Researcher: The target is S-adenosyl-L-methionine hydrolase from unclassified Melnykvirinae, possibly one domain of it: MLNRIYVVISAELSTLNAADNDGRSDDLLRRLNGRFDSSCVDAVQGCYKGTLERSFVVQCKDHLDVGAVHRFAKEFSQESILLVDSRRTAFLLYTDSLKMERLGHLYTQYDQPTTDAWTYNADSGTYFYVV

The starting design is a 67-residue minibinder: SKEEKFLDEAEKFLKEVMKTTKDKELKESAEDNYIQLAMKRLQNSENPEEELKFLKSSVAALKKKLQ

Folding the sequences together gives this model.
Amino acid sequence: MLNRIYVVISAELSTLNAADNDGRSDDLLRRLNGRFDSSCVDAVQGCYKGTLERSFVVQCKDHLDVGAVHRFAKEFSQESILLVDSRRTAFLLYTDSLKMERLGHLYTQYDQPTTDAWTYNADSGTYFYVV
Amino acid sequence: SKEEKFLDEAEKFLKEVMKTTKDKELKESAEDNYIQLAMKRLQNSENPEEELKFLKSSVAALKKKLQ
Repeated sequence: MLNRIYVVISAELSTLNAADNDGRSDDLLRRLNGRFDSSCVDAVQGCYKGTLERSFVVQCKDHLDVGAVHRFAKEFSQESILLVDSRRTAFLLYTDSLKMERLGHLYTQYDQPTTDAWTYNADSGTYFYVV
Repeated sequence: SKEEKFLDEAEKFLKEVMKTTKDKELKESAEDNYIQLAMKRLQNSENPEEELKFLKSSVAALKKKLQ
């Protein structure tokens, strides 16, 4: 069993149109593939209260990998990134302050969750969410 | 405790480095160590004793670079 940390990051901004956000997401993916092996980066679909956004799950081996993703998040003006530890405890890492806030526990399922926020991975056919 | 005191002092030091340094590599090192410290405080590591040991070594190395 790998002792890995997963980080979820987006490049999208709610103030931008879909074409601009798609370009930002393509740029973020290019940056991630430059720093991480492609097997460590999964493209996923995030949703908050029905609003969809492209996101990426990055498999991080240590805090240095988390730091690299944090710096990408700052470059793309993201307020926070989601960090999930090996026990499936979920935290927000705020990009400016580096404050970590515990959110709860990460769950996965095959059916679409009823929570306000969830993420869908098409490759595994699973949703994940935090409560 | 001695561990909590170290973590408090390390946090203060790392925040000061991040706020004041103009060296990009030193700033990124301080950010990485701050992230490790935050993960340790929340006990979100499977090997917290080894992470604390690494953190202590990393903070000491940063202090040497700033002298």

Where do they meet?

Modeller: The binder's second helix lies across a hydrophobic patch of the target that includes Val66, Phe91, Leu98 and Met100, bordered by His63, His70 and the positively charged Arg71, Lys74 and Arg87. All structures and binding outcomes here are computed predictions, not measurements.

Researcher: Binder loop residues Ser45 and Glu46 have no steady contact with the target. S45E/E46Q: keep or toss, binding-wise?

Modeller: Toss; predicted binding worsens. Glu45 only grazes target Arg87, Gln46 finds no partner, and binder Glu31 loses its contact with target His70. Neither substitution can be singled out.

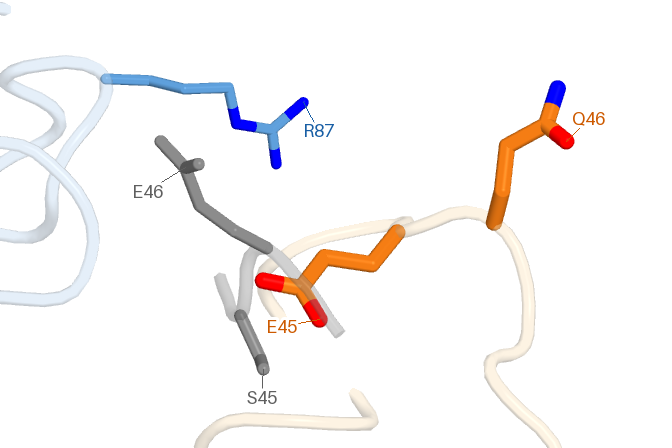
S45E/E46Q near target Arg87, with the old binder laid onto the new pose, old side chains in gray, new ones in orange and target residues in blue. Dashes in these pictures mark polar contacts in a single prediction; a bond that most other predictions lack is treated as absent in the text.

Researcher: In helix 2, Asp32 touches target Leu64 and forms a salt bridge with Arg71, while Ile35 rests against target Val66, His70 and Leu98. Should I worry that D32L/I35Y might wreck binding?

Modeller: Yes, binding is predicted to worsen greatly. The mutant cannot be placed reliably on the target. The lost charge, the added bulk or both could be responsible.

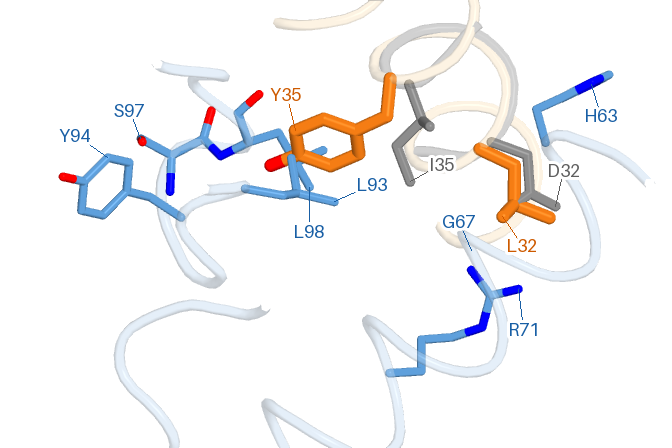
D32L/I35Y laid onto the earlier pose, near target His63, Arg71, Leu93 and Leu98.

Researcher: D32Y/N44R replaces that same aspartate and a loop asparagine that brushes target Arg87. Would it bind any differently from the running best?

Modeller: Yes, more weakly in the prediction. Tyr32 lies against target His63 and Leu64, without the salt bridge. Arg44 makes a backbone hydrogen bond to target Arg87 but sits near the like charge of Arg102. Poorer electrostatics may outweigh the contacts gained elsewhere.

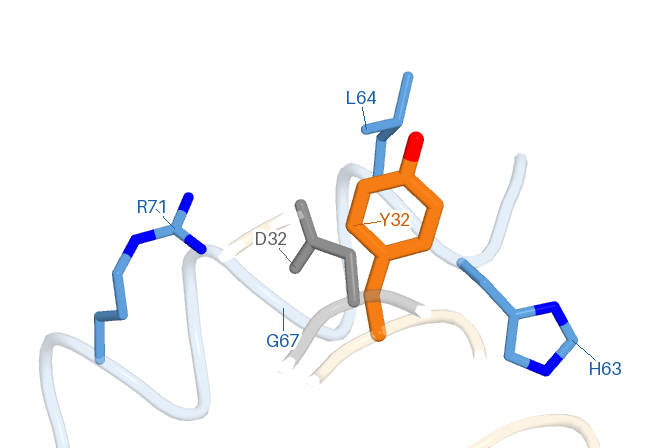
D32Y with target His63, Leu64, Gly67 and Arg71.

Researcher: I35Y alone changes the isoleucine on target Val66, His70 and Leu98. Keep or toss?

Modeller: Toss; computed binding is far worse, again with no trustworthy pose. This substitution is damaging even with Asp32 intact, probably because a tyrosine ring does not fit the space that isoleucine fills.

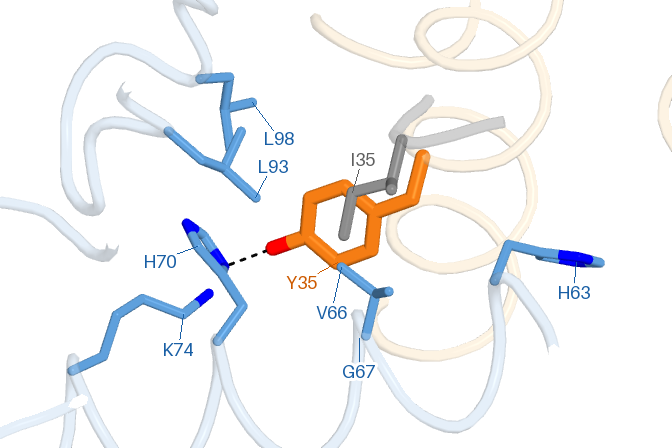
I35Y among target Val66, His70, Leu93 and Leu98.

Researcher: Met39, in helix 2, contacts target Ile5 and His63. I'm worried M39L might wreck binding. Should I be?

Modeller: No, it seems to leave predicted binding alone. Leu39 keeps target His63 and trades Ile5 for Met100, apparently an even hydrophobic exchange. The starting design remains the running best.

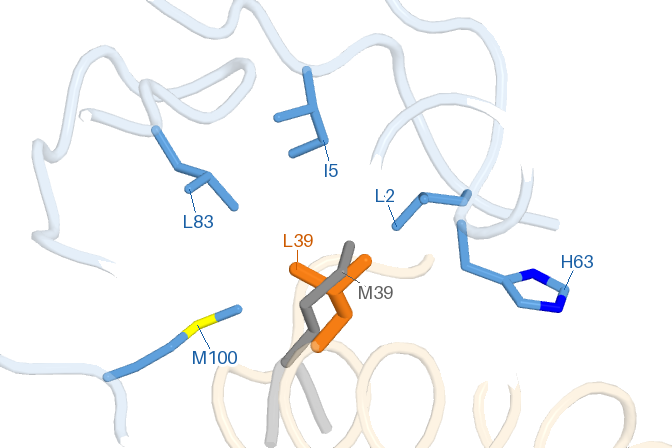
M39L with target Ile5, His63 and Met100.

Researcher: Would E46L, at the loop glutamate with no steady partner, leave the binder binding any differently?

Modeller: Yes, it is expected to bind more weakly. Leu46 has no lasting target contact either, so the contacts don't explain the loss.

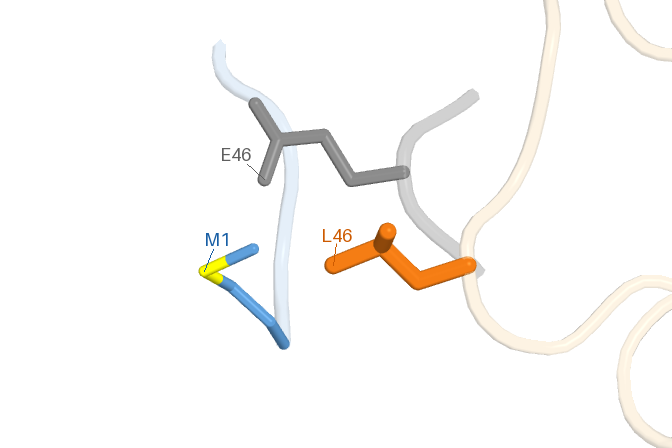
E46L near target Met1, with the old binder laid onto the new pose.

Researcher: In that loop, Gln43 has no stable contact and Asn44 just reaches target Arg87. Q43N/N44I: keep or toss?

Modeller: Keep; predicted binding improves greatly, and this becomes the running best. Asn43 makes a backbone hydrogen bond to target Arg87, and Ile44 settles against Ile5, Asp85, Phe91 and Met100 on the target's strands. Covering that largely hydrophobic surface plausibly anchors the loop, though the gain belongs to the pair.

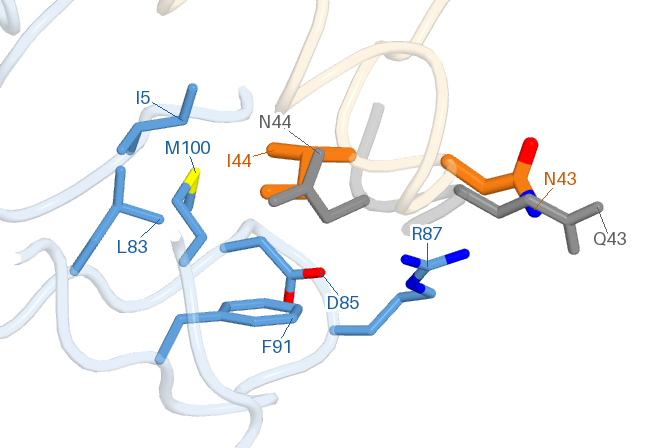
Q43N/N44I with target Ile5, Asp85, Arg87, Phe91 and Met100.

Researcher: Glu28, in helix 2, lies against target Arg71 and forms a salt bridge with it. Should I worry about E28Y?

Modeller: No, modelled binding is about the same. Tyr28 still rests on Arg71, which suggests this salt bridge is dispensable. The running best retains Glu28.

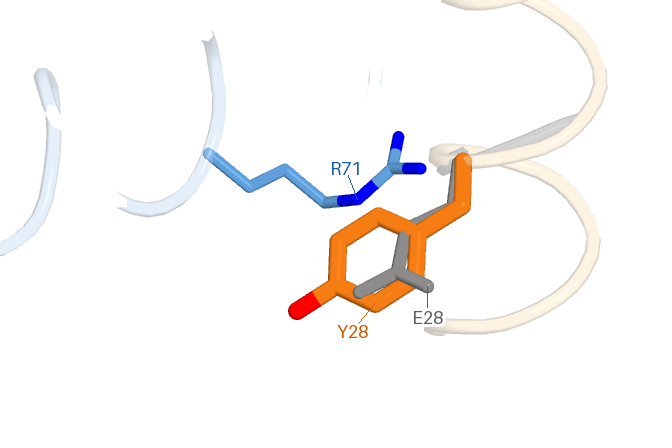
E28Y beside target Arg71.

Researcher: Gln36, also in helix 2, leans on target His63. Would Q36L bind any differently from the running best?

Modeller: Yes, more strongly by prediction, so it is carried forward. Leu36 touches the same histidine. A nonpolar side chain may cover the ring better, and costs less to strip of water than an amide.

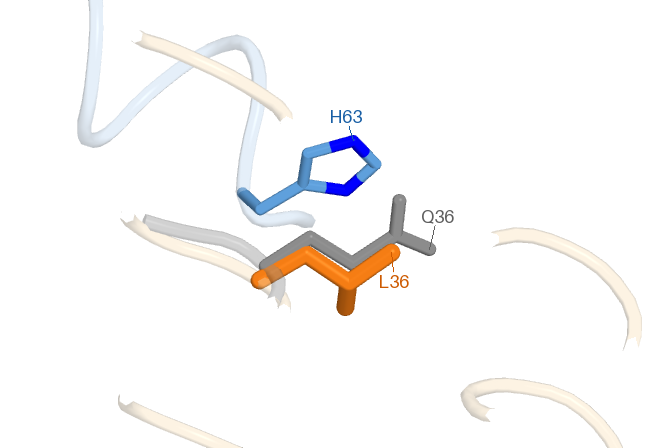
Q36L beside target His63.

Researcher: Ala38, further along that helix, touches target Met100. A38V: keep or toss?

Modeller: Either; predicted binding is essentially unaffected, and Ala38 stays. Val38 still meets Met100, while binder Ile35 loses a contact it has with target Leu93 in the running best. There seems to be room for valine, but no reward.

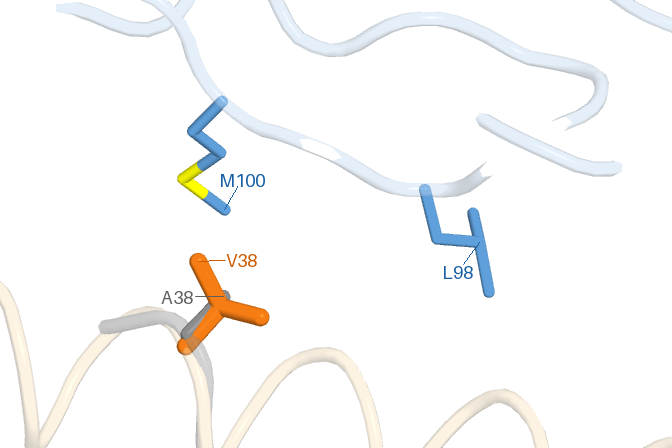
A38V with target Leu98 and Met100.

Researcher: D32S/F54R changes the aspartate on target Leu64 and Arg71, plus a helix 3 phenylalanine on target His63. I'm worried it might wreck binding. Should I be?

Modeller: Yes, binding is predicted to worsen. Ser32 only skims the target and makes no salt bridge, Arg54 stays against His63, and binder Glu31 slips off target His70. The missing acid is a plausible cause, but replacing the aromatic ring with a positive charge may also matter.

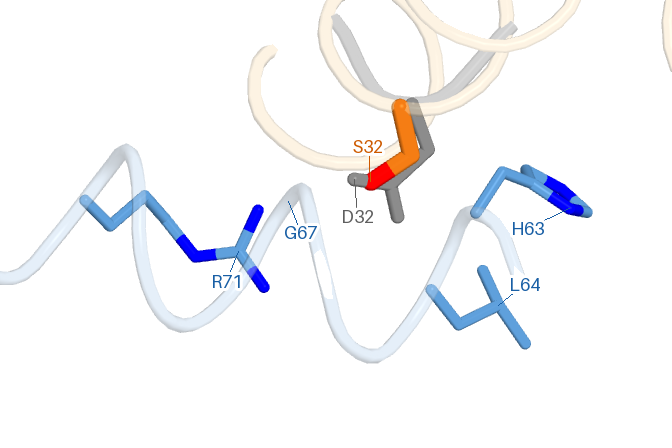
D32S with target His63, Leu64, Gly67 and Arg71.

Researcher: Binder Ile35 now sits among target Val66, His70, Leu93 and Leu98. Would I35W bind any differently?

Modeller: Yes, far more weakly in the prediction. Trp35 reaches target Met100 but gives up Val66. Binder Glu31 loses target His70 and Leu98, and binder Ile44 loses Met100. As with tyrosine, the ring is probably too bulky, and here it seems to pry neighbouring contacts apart.

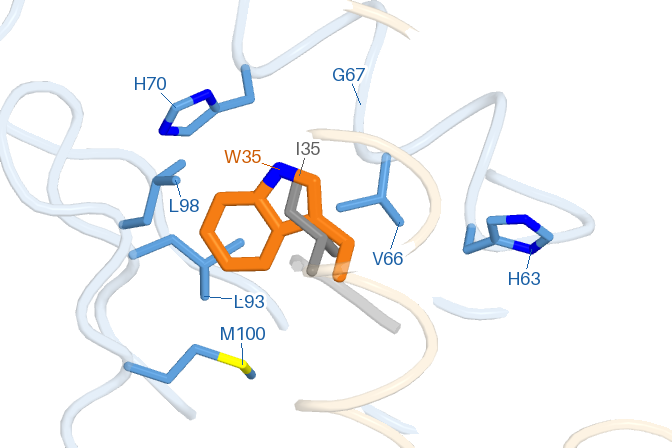
I35W among target Val66, His70, Leu93, Leu98 and Met100.

Researcher: E28A removes the binder glutamate's salt bridge to target Arg71. Keep or toss?

Modeller: Either; computed binding hardly changes, and Glu28 stays. Ala28 still touches the arginine. With both tyrosine and alanine tolerated, neither charge nor size appears critical here.

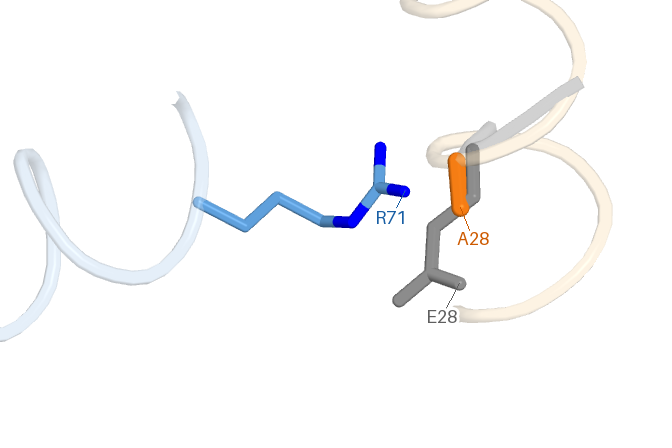
E28A beside target Arg71.

Researcher: In the binder's loop, Asn43 has its backbone hydrogen bond to target Arg87, and Ile44 covers target Ile5, Leu83, Asp85, Phe91 and Met100. Should N43R/I44N worry me?

Modeller: Yes, predicted binding falls sharply. Both new residues merely brush Arg87, so the hydrogen bond and the loop's hydrophobic packing disappear together. Binder Met39 picks up target Ile5 and Met100, evidently without compensating. This supports the idea of a loop anchor, but does not separate the two positions.

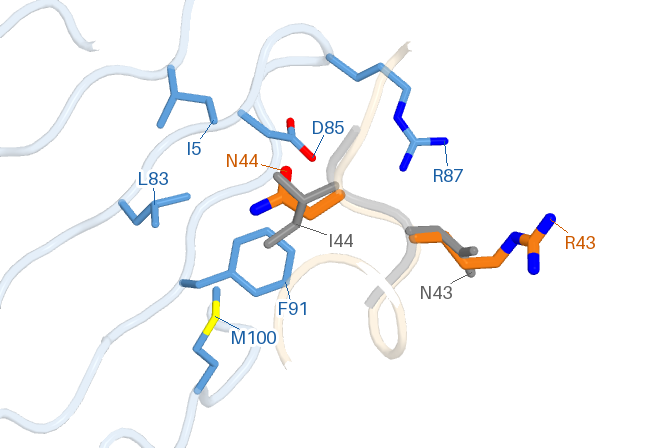
N43R/I44N with target Ile5, Leu83, Arg87, Phe91 and Met100.

Researcher: D32K/N43E replaces the aspartate paired with target Arg71 and the asparagine bonded to target Arg87. Would it bind any differently from the running best?

Modeller: Yes, it is expected to bind much more weakly. Lys32 puts a positive charge beside Arg71, and Glu43 scarcely reaches Arg87, although binder Leu42 gains a backbone hydrogen bond there. Binder Ile44 also loses target Met100. Repulsion likely contributes, possibly along with a disturbed loop.

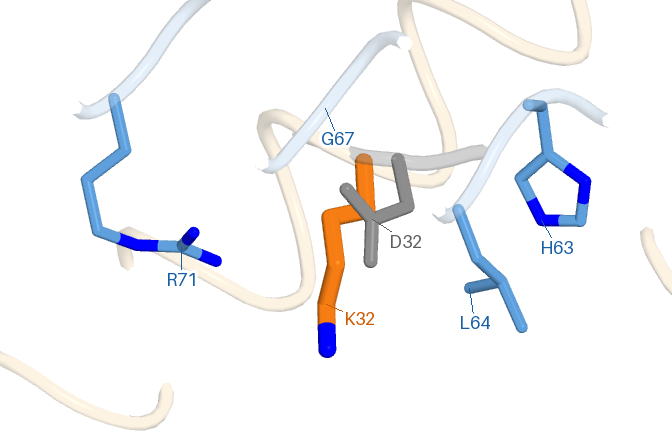
D32K with target His63, Leu64, Gly67 and Arg71.

Researcher: Take D32Y by itself, replacing the aspartate on target Leu64 and Arg71. Keep or toss?

Modeller: Toss; modelled binding worsens. Tyr32 lies against target Leu64, Gly67 and Arg71 but cannot form the salt bridge. Binder Glu31 loses target His70, and binder Glu46 loses a hydrogen bond it now has with target Ser86. Every mutant lacking Asp32 fares worse, and this one isolates the position, suggesting that packing does not replace the charge.

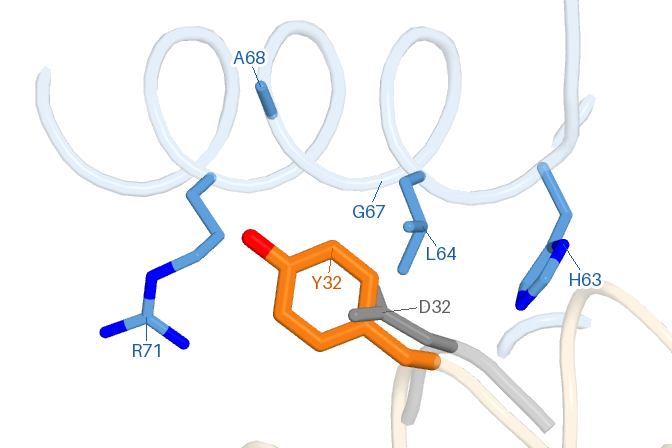
D32Y with target Leu64, Gly67, Ala68 and Arg71.

Researcher: Lys40, late in helix 2, makes no steady target contact. I'm worried K40I might wreck binding. Should I be?

Modeller: No, it is predicted to enhance it, and it joins the running best. Ile40 has no steady contact either, so the contacts offer no explanation. Removing a positive charge near an arginine-bearing site might help, but that is conjecture.

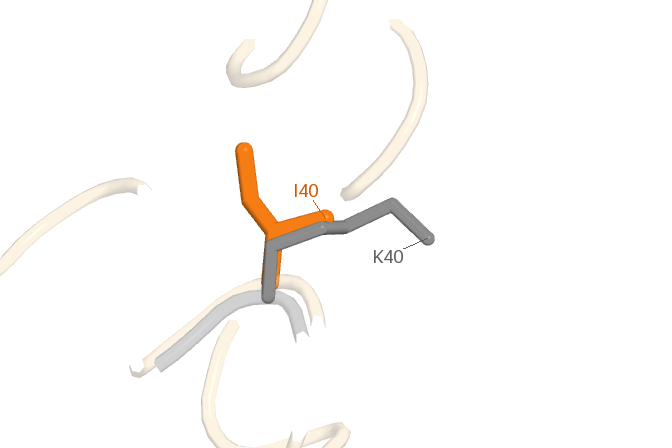
K40I, with no target residue close enough to be drawn.

Researcher: Tyr34, in helix 2, rests on target Leu98. Would Y34T bind any differently from the running best?

Modeller: No, essentially no differently by prediction, so Tyr34 stays. Thr34 keeps the Leu98 contact, and binder Glu46 gains a hydrogen bond to target Asn3. The aromatic ring appears unnecessary.

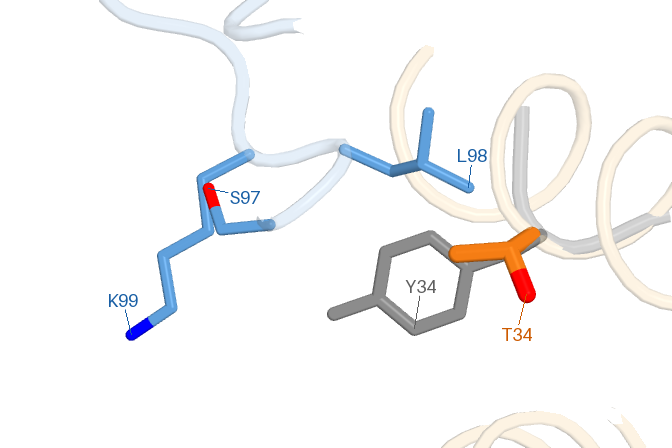
Y34T with target Ser97, Leu98 and Lys99.

Researcher: Which design comes out best overall?

Modeller: The one carrying Q36L/K40I/Q43N/N44I, which has a confidently modelled interface and is predicted to bind far better than the start: SKEEKFLDEAEKFLKEVMKTTKDKELKESAEDNYILLAMIRLNISENPEEELKFLKSSVAALKKKLQ

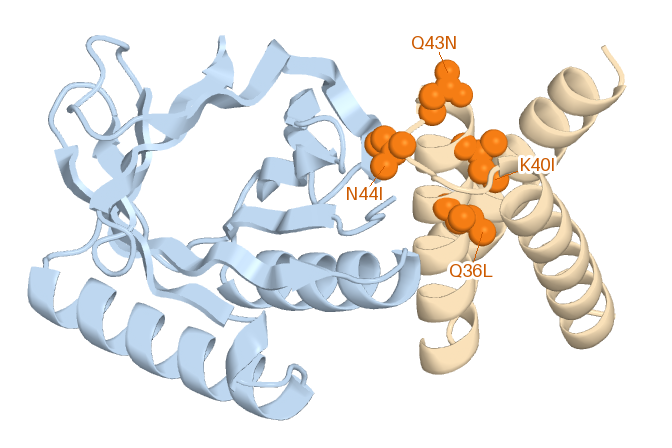
The final complex, with the target in pale blue, the binder in pale orange and the side chains that differ from the start as orange spheres.

Researcher: What does this target want from a binder?

Modeller: The predictions favor two hydrophobic anchors with polar support. One is a compact, branched side chain like Ile35, set among target Val66, His70, Leu93 and Leu98. The other is the loop pair Asn43 and Ile44, which provides a backbone hydrogen bond to target Arg87 and covers the strand surface around Phe91 and Met100.

They also favor an acid at binder position 32, facing target Arg71, leucine at 36 against target His63, and isoleucine over lysine at 40, for unclear reasons. Binder Glu31 bridges to target Arg71 and Lys74, and binder Leu42 lies on target Phe91 and Met100, though neither is tested by substitution. Binder positions 28, 34, 38 and 39 tolerate the changes tried.

The predictions argue against large aromatics at binder position 35, removing or reversing the charge at 32, swapping the loop pair for arginine and asparagine, and placing leucine at 46.